Biochemist: The surface to cover is a helical face of a HEPN domain-containing protein from Bacillota, with a few loop residues at its edge. Target sequence: MGEKNVLDPHRMFEQACAFSDCARCCEIEPNNIIEYRFKSHTVSGIVNSAFACEVFIKTLLVIRGVSVKEMRDKKVGGGHDLKKLWQLFKEKDYDTALLVGKKMQEIFNSDNKSMFDELLDSISNAFEYWRYIYEKDNGTININFLKFFRLLLREECCKQLYSKTWKEYVE
The binder is an 82-residue minibinder. Starting sequence: SMTKEEKLEELKENIKKIDDLAFELIDLFLDPDYDQNKDKIKEIREEMKENRKEVVKEFEKDDDPDVQEKLQEYNNQVLSLL

Modelled complex:
């Protein structure tokens, strides 16, 4: 019985990249605005972007030896909660987590030491919330933070898996 | 004078321009040697700032609610990066 709880982080990365690509497609408006009668593409982009972030973080956790059982534990990894997953990653690789946070603060030109944590909180339930937005009165989200967190996570996964930037990997 | 459709298309083109600049910006931050990119990062942020000044000047007093909604979408995207 070869059913060990072993995940392949390369396959996880590829799947997360596919969700990231889908999110990007939803972010690009068509040149002919009349062809889009439905504004639901933004919601699809948010959902795909949040799920890509989740799988990218889980990829980093698997690289650090975190088991599927530990990631499924609702106390520490809990489904789709990006903040809980990020906290677990900080425990496994504090230096990388600090570097990512610092880069996000630089991208957003912020001196606020709490900015990253506050914005991460704001997107932490995006996958669950936005999939069911039709049941809600409204919703707001910092789309740029979610998008750039997604892209920075992709970059970090690519560096840890292949010692390459994303640009180098896809060329 | 521009039609409503032309105004919305121009705002859409500027949203795309800001999105393109934002992706160029993050690519520069992701470069391992981004200290060499500090001048380029500054140039991109100045281009965003100048683009916003022109767009706001052109549309801020337009009384069409659809134009104002699209202008708000534009501002939401660009201001977070300035």
């Amino acid at each position: 019985m070869g059913e060990k709880n072993v995940l392949d982080p390369h396959r996880m990365f590829e799947q997360a990249c596919a969700f990231s690509d889908c999110a990007r497609c939803c972010e690009i408006e068509p040149n002919n605005i009349i062809e889009y009668r439905f504004k639901s593409h933004t919601v699809s982009g948010i959902v795909n972007s949040a799920f890509a972030c989740e799988v990218f973080i889980k990829t980093l956790l698997v690289i650090r030896g975190v088991s599927v059982k530990e990631m499924r534990d609702k106390k520490v990894g809990g489904g789709h909660d990006l903040k809980k997953l990020w906290q677990l990653f900080k425990e496994k690789d504090y230096d990388t987590a600090l570097l990512v946070g610092k880069k996000m603060q630089e991208i957003f030109n912020s001196d606020n030491k709490s900015m990253f944590d506050e914005l991460l909180d704001s997107i932490s339930n995006a996958f669950e919330y936005w999939r069911y937005i039709y049941e809600k009165d409204n919703g707001t989200i910092n789309i740029n933070f979610l998008k750039f967190f997604r892209l920075l996570l992709r970059e970090e996964c690519c560096k840890q898996l292949y010692s390459k930037t994303w640009k180098e990997y896809v060329e | 004078s521009m039609t409503k459709e032309e105004k919305l298309e121009e705002l859409k083109e500027n949203i795309k321009k800001i999105d393109d600049l934002a992706f160029e910006l993050i690519d520069l931050f992701l470069d391992p040697d981004y200290d060499q990119n500090k001048d380029k990062i500054k140039e991109i942020r100045e281009e965003m700032k100048e683009n916003r000044k022109e767009v706001v000047k052109e549309f801020e007093k337009d009384d069409d609610p659809d134009v104002q909604e699209k202008l708000q979408e534009y501002n939401n995207q660009v201001l977070s990066l300035l």
What does the interface look like before any edit?

Structural biologist: The target offers a greasy patch, with Ile107, Phe108, Phe148 and Leu151 prominent, ringed by charged residues such as Arg24, Glu29, Glu106 and Lys147. The binder's first helix lays Phe23, Ile26, Phe29 and Leu30 across it. Binder Asp19 forms a salt bridge with target Arg24 and Lys147, and binder Arg45 hydrogen-bonds to the target backbone at Glu106 and Ile107. The structures and the binding outcomes we discuss are all computed; none is a laboratory measurement.

Biochemist: Take Lys12Trp + Glu69Gln. Would that be a gain or a loss for binding to the target?

Structural biologist: Neither one; predicted binding stays about the same, so the parent sequence is kept. Lys12, on the first helix, rests against target Glu29 and Asn31, and Trp12 only grazes them. Glu69, on the third helix, gives up a salt bridge with target Lys39, and Gln69 finds no steady partner. Perhaps these edge contacts contribute little, though the pair can't be separated.

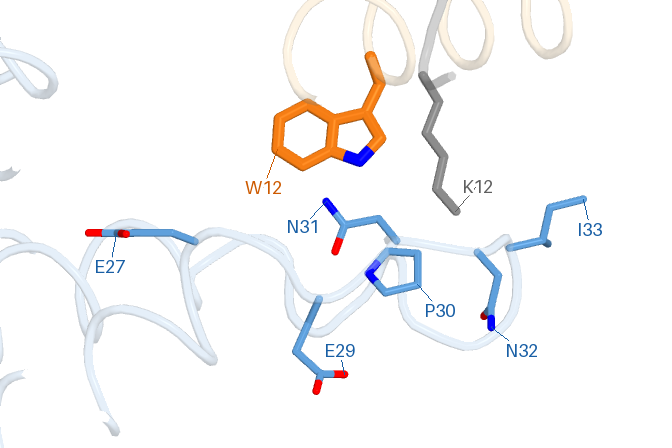
Lys12Trp near the target's Glu29, Asn31 and Ile33, with the old side chain in gray, the new one in orange and target residues in blue. Only one of the repeated predictions is pictured each time, with dashes for its possible hydrogen bonds; a bond that most other predictions lack is treated as absent in the text.

Biochemist: Does Ile26Tyr improve complementarity at the interface with the target?

Structural biologist: No, predicted binding is unchanged, and the parent sequence stands. Ile26 sits mid-helix against target Ile107, Phe148 and Leu151. Tyr26 keeps the last two, loses Ile107, and hydrogen-bonds to the backbone of Leu151. Some contacts elsewhere go too, including the one between binder Pro32 and target Thr165. The new hydrogen bond may roughly offset the lost packing.

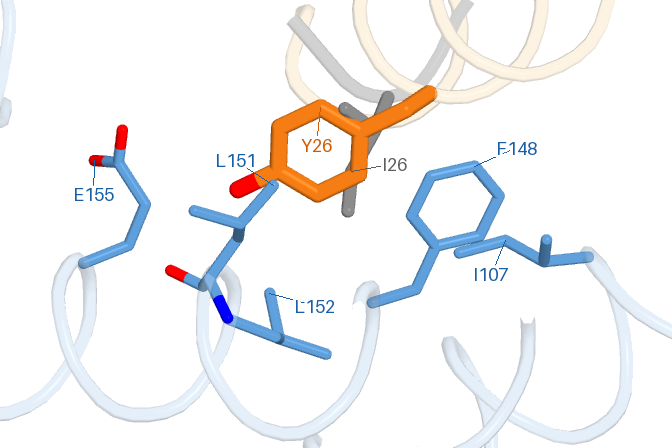
Ile26Tyr beside the target's Ile107, Phe148 and Leu151.

Biochemist: Thinking about Ser80Asp, near the end of the third helix. Worth it?

Structural biologist: Probably, yes. A large gain in binding is predicted, and Asp80 joins the parent sequence. Ser80 touches target Phe108 and hydrogen-bonds to target Asn144. Asp80 still touches Phe108 but hydrogen-bonds to target Asn142 instead. The likely reason is that a charged carboxylate makes a stronger hydrogen bond than a hydroxyl does.

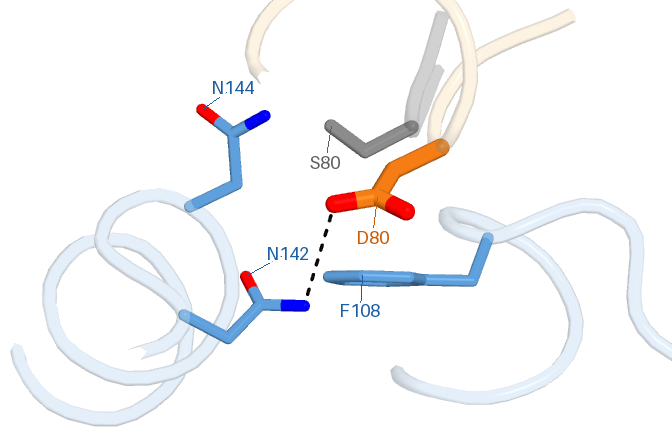
Ser80Asp with the target's Phe108, Asn142 and Asn144.

Biochemist: Back to position 12. Is Lys12Ala a favourable change for binding the target?

Structural biologist: Yes, favourable: a plain gain is predicted, and Ala12 is carried forward. In the current parent sequence, Lys12 lies against target Ile33; Ala12 sits against target Glu29. One inference is that a small, uncharged residue suits this spot better than a long charged chain beside a greasy isoleucine.

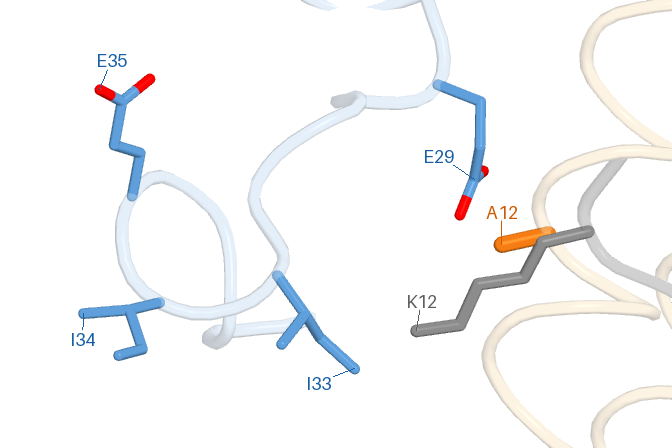
Lys12Ala with the target's Glu29 and Ile33.

Biochemist: One turn further along the helix, if Lys16Ile were made, would binding to the target suffer?

Structural biologist: Yes, binding is predicted to suffer, so Lys16 stays. Lys16 makes only slight contact with target Glu29 and Asn31, while Ile16 has no steady contact at all. Ala12 also loses its touch on Glu29. Removing a positive charge near that glutamate may be part of it, but such thin contacts don't fully explain the loss.

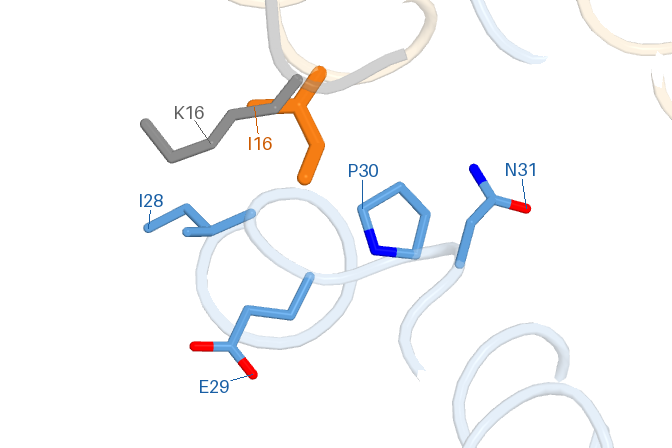
Lys16Ile near the target's Glu29, Pro30 and Asn31.

Biochemist: Would Phe23Asn + Leu81Val hurt how this binder sticks to the target?

Structural biologist: Yes, it's predicted to hurt badly, and the parent sequence is unchanged. Phe23 covers target Arg24, Lys147 and Leu151, and Leu81 packs against target Phe148. The model can't place the edited binder reliably, so there are no new contacts to read. Swapping a large aromatic ring for a small polar amide probably strips away greasy contact, but the share of each edit is unknown.

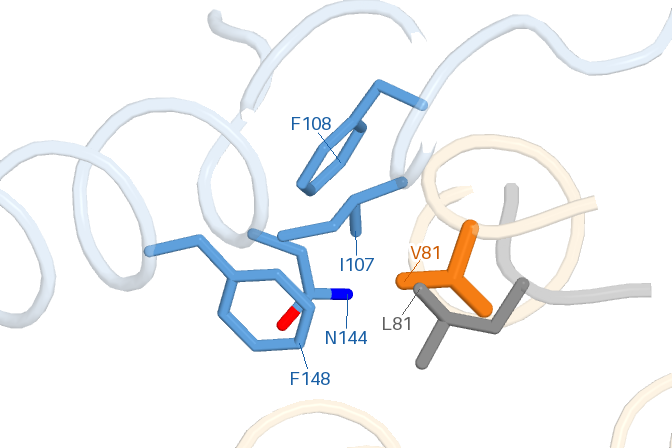
Leu81Val near the target's Ile107, Phe108 and Phe148.

Biochemist: Would Ile26Phe + Leu30Tyr be a gain or a loss for binding?

Structural biologist: A loss, and a large one by prediction; neither edit is kept. Phe26 holds all of Ile26's contacts and adds target Leu152 and Glu155. Tyr30 keeps Leu30's contact with Glu155 and adds target Lys103 and a hydrogen bond to Glu156. Yet binder Tyr34 loses its hydrogen bond to target Glu106, and Ala12 loses Glu29. Two bulkier side chains may crowd the helix, though the contacts alone don't settle it.

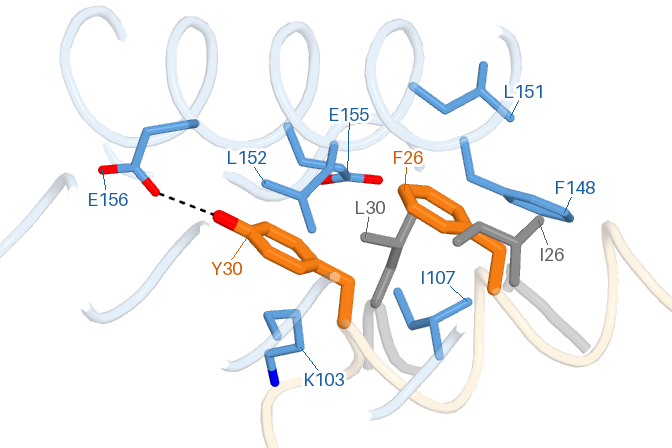
Ile26Phe and Leu30Tyr with the target's Lys103, Phe148, Leu152, Glu155 and Glu156.

Biochemist: Does Phe23Trp + Phe29Val improve complementarity?

Structural biologist: No, binding is predicted to worsen, and both phenylalanines remain. Trp23 keeps target Arg24 and Leu151 but drops Lys147. Phe29 packs on target Glu106 and Ile107, and its backbone hydrogen-bonds to Lys103. Val29 loses that bond and Glu106, though it touches Lys103 and Ile107. Valine is probably too small to fill the aromatic ring's place, but the two edits aren't separated.

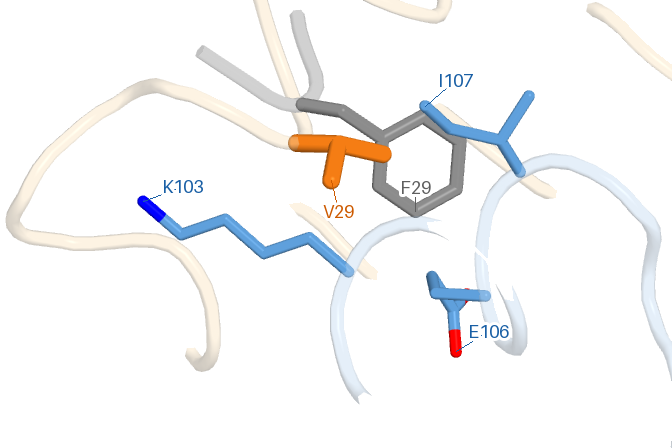
Phe29Val with the target's Lys103, Glu106 and Ile107.

Biochemist: Thinking about Lys16Ile + Phe23His. Worth it?

Structural biologist: Probably not; binding is predicted to fall, so the parent sequence holds. Ile16 now finds target Pro30. His23 keeps target Arg24 and Lys147 but loses the greasy Leu151, as might be expected of a smaller, more polar ring. Since Lys16Ile is already predicted to weaken binding alone, this says little about histidine itself.

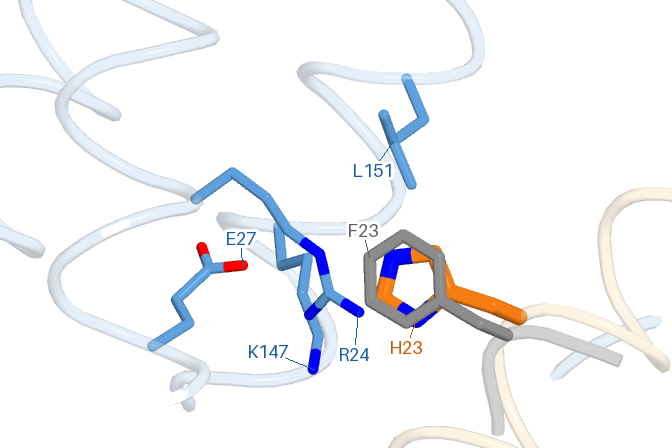
Phe23His with the target's Arg24, Lys147 and Leu151.

Biochemist: Could Phe29Leu + Leu82Gln be a favourable change for binding the target?

Structural biologist: No, unfavourable, with a large predicted loss, and it is set aside. Leu29 still packs on target Glu106 and Ile107, but the backbone hydrogen bond to Lys103 is gone. Gln82, at the binder's tail, keeps its backbone hydrogen bond to target Asn109. Tyr34 also loses its bond to Glu106. Leucine lacks the flat ring of phenylalanine, which may matter here, though the edits came together.

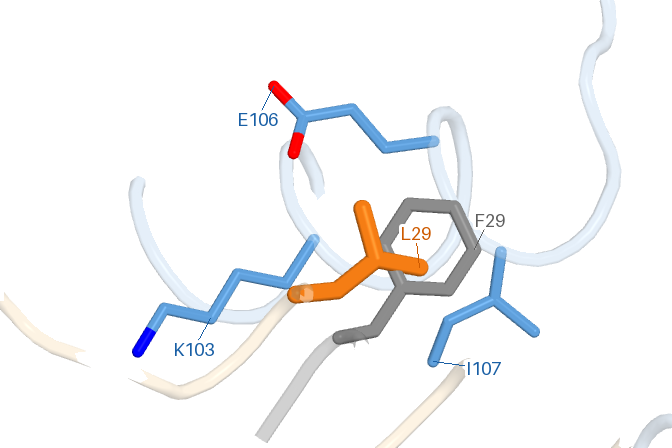
Phe29Leu with the target's Lys103, Glu106 and Ile107.

Biochemist: On the second helix, if Arg45Ile were made, would binding suffer?

Structural biologist: Yes, it would suffer greatly, by prediction, so Arg45 stays. Its side chain hydrogen-bonds to the target backbone at Glu106 and Ile107 and packs on Asn109. With Ile45 the model finds no dependable placement. The inference is simple: isoleucine's side chain cannot hydrogen-bond, so those bonds have no replacement.

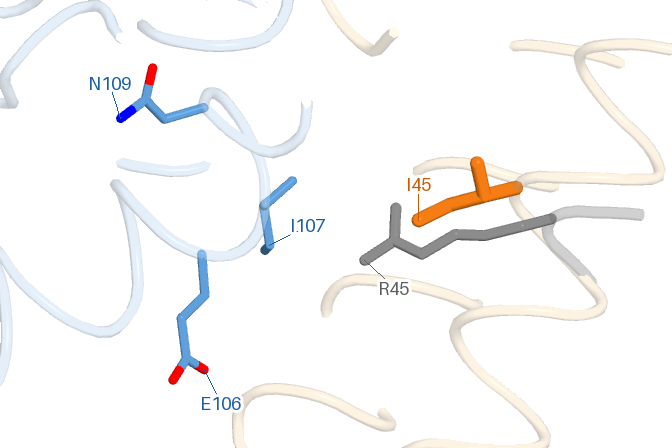
Arg45Ile with the target's Glu106, Ile107 and Asn109.

Biochemist: Would Phe29Gln, made alone, hurt how this binder sticks?

Structural biologist: Yes, it's predicted to hurt badly, and Phe29 is retained. Gln29 still packs on target Glu106 and Ile107, and its side chain even hydrogen-bonds to their backbone. The binder's own backbone bond to Lys103 is lost. It seems a polar amide can't repay the loss of a greasy aromatic ring here.

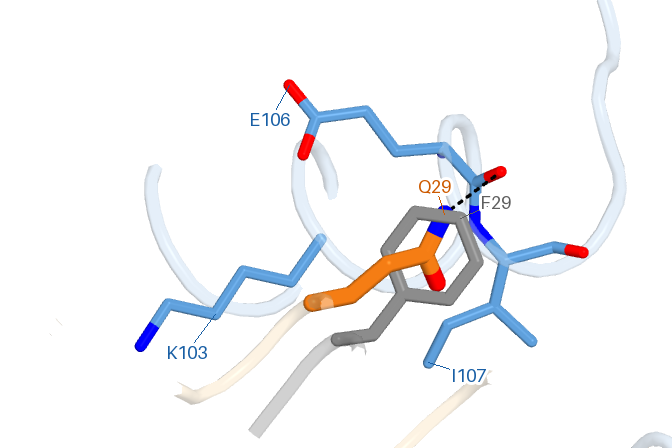
Phe29Gln with the target's Lys103, Glu106 and Ile107.

Biochemist: Would Asp19Lys, a full charge reversal, be a gain or a loss?

Structural biologist: Neither one; predicted binding is about level, and Asp19 stays. Asp19 pairs with target Arg24 and Lys147. Lys19 instead forms a salt bridge with target Glu29 and hydrogen-bonds to the backbone of Glu27, while the whole binder shifts. The target has both charges nearby, so either sign can probably find a partner.

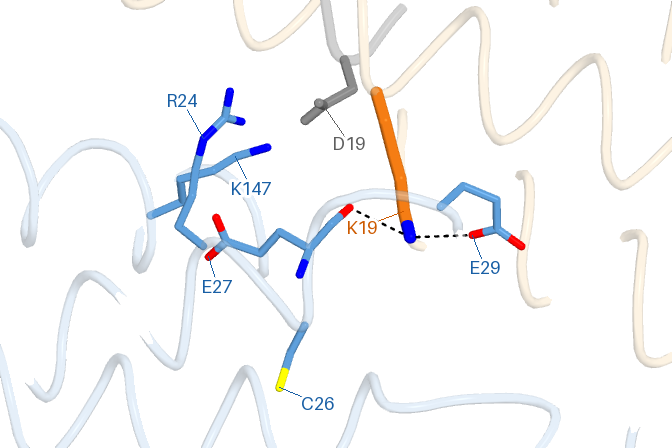
Asp19Lys among the target's Arg24, Glu27, Glu29 and Lys147.

Biochemist: Does Ala12Arg + Arg45Gln improve complementarity?

Structural biologist: No, binding is predicted to worsen sharply, and the parent sequence is kept. Ala12 touches target Glu29, and Arg45 holds the backbone of Glu106 and Ile107. The edited binder can't be positioned with confidence. Gln45 is shorter and uncharged, so it may not hold that backbone as arginine does, but Arg12 could share the blame.

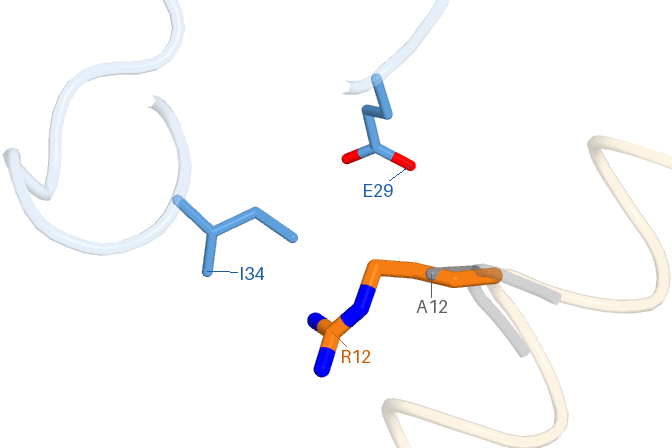
Ala12Arg near the target's Glu29 and Ile34.

Biochemist: Thinking about Leu30Asp + Asn76Asp. Worth it?

Structural biologist: Probably not; a large fall in binding is predicted, and both edits are dropped. Leu30 packs on target Glu155, while Asn76, on the third helix, makes only faint contact with target Asn144. No trustworthy arrangement emerges for the edited pair. Asp30 would bring a negative charge towards Glu155, a likely source of repulsion, though Asn76Asp isn't tested apart.

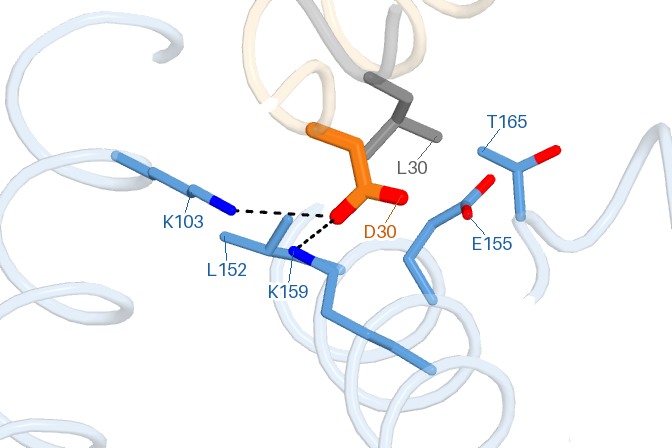
Leu30Asp near the target's Lys103, Leu152 and Glu155.

Biochemist: Is Ile26Val + Lys70Leu a favourable change for binding the target?

Structural biologist: Yes, favourable: a plain gain is predicted, and both edits enter the parent sequence. Val26 keeps Ile26's contacts with target Ile107, Phe148 and Leu151. On the third helix, Lys70 trades its salt bridge with target Glu29 for Leu70's packing on target Ile33 and Tyr36. Greasy contact there may be worth more than the salt bridge, but the two edits aren't tested separately.

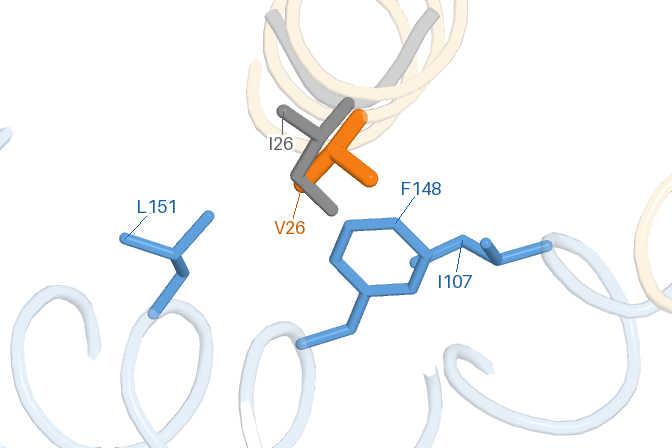
Ile26Val with the target's Ile107, Phe148 and Leu151.

Biochemist: So where does that leave the binder?

Structural biologist: The overall best carries Lys12Ala, Ile26Val, Lys70Leu and Ser80Asp, and is predicted to bind far better than the start. Final sequence: SMTKEEKLEELAENIKKIDDLAFELVDLFLDPDYDQNKDKIKEIREEMKENRKEVVKEFEKDDDPDVQELLQEYNNQVLDLL

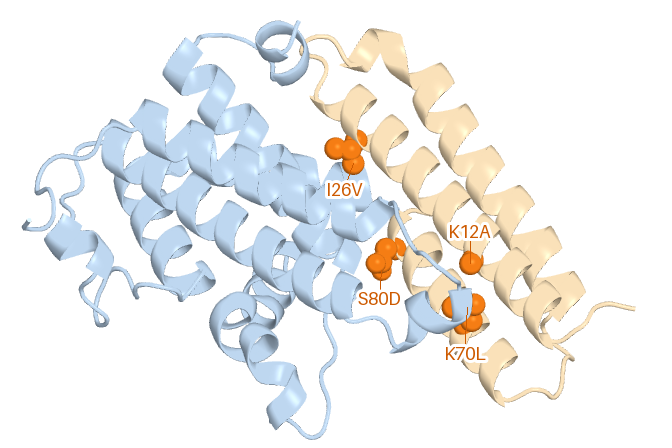
The whole final complex, with the target in pale blue, the binder in pale orange and the side chains that differ from the start as orange spheres.

Biochemist: What does this target want from a binder?

Structural biologist: The predictions favour a greasy first helix with polar anchors around it. Position 29 wants phenylalanine: glutamine alone is costly, and valine and leucine fare poorly in pairs. Phe23 and Leu30 also look worth keeping, though their replacements were all tested in company. Position 26 accepts valine or isoleucine, and tyrosine is tolerated.

Arg45 should stay, to hold the target backbone at Glu106 and Ile107. Aspartate suits position 80, near target Asn142 and Asn144. Alanine suits position 12, and leucine at 70 looks promising against target Ile33 and Tyr36. Position 19 can carry either charge, while Lys16 is better left alone. Above all, avoid polar replacements in the greasy centre and the loss of Arg45. Whether any of these designs really binds remains unknown.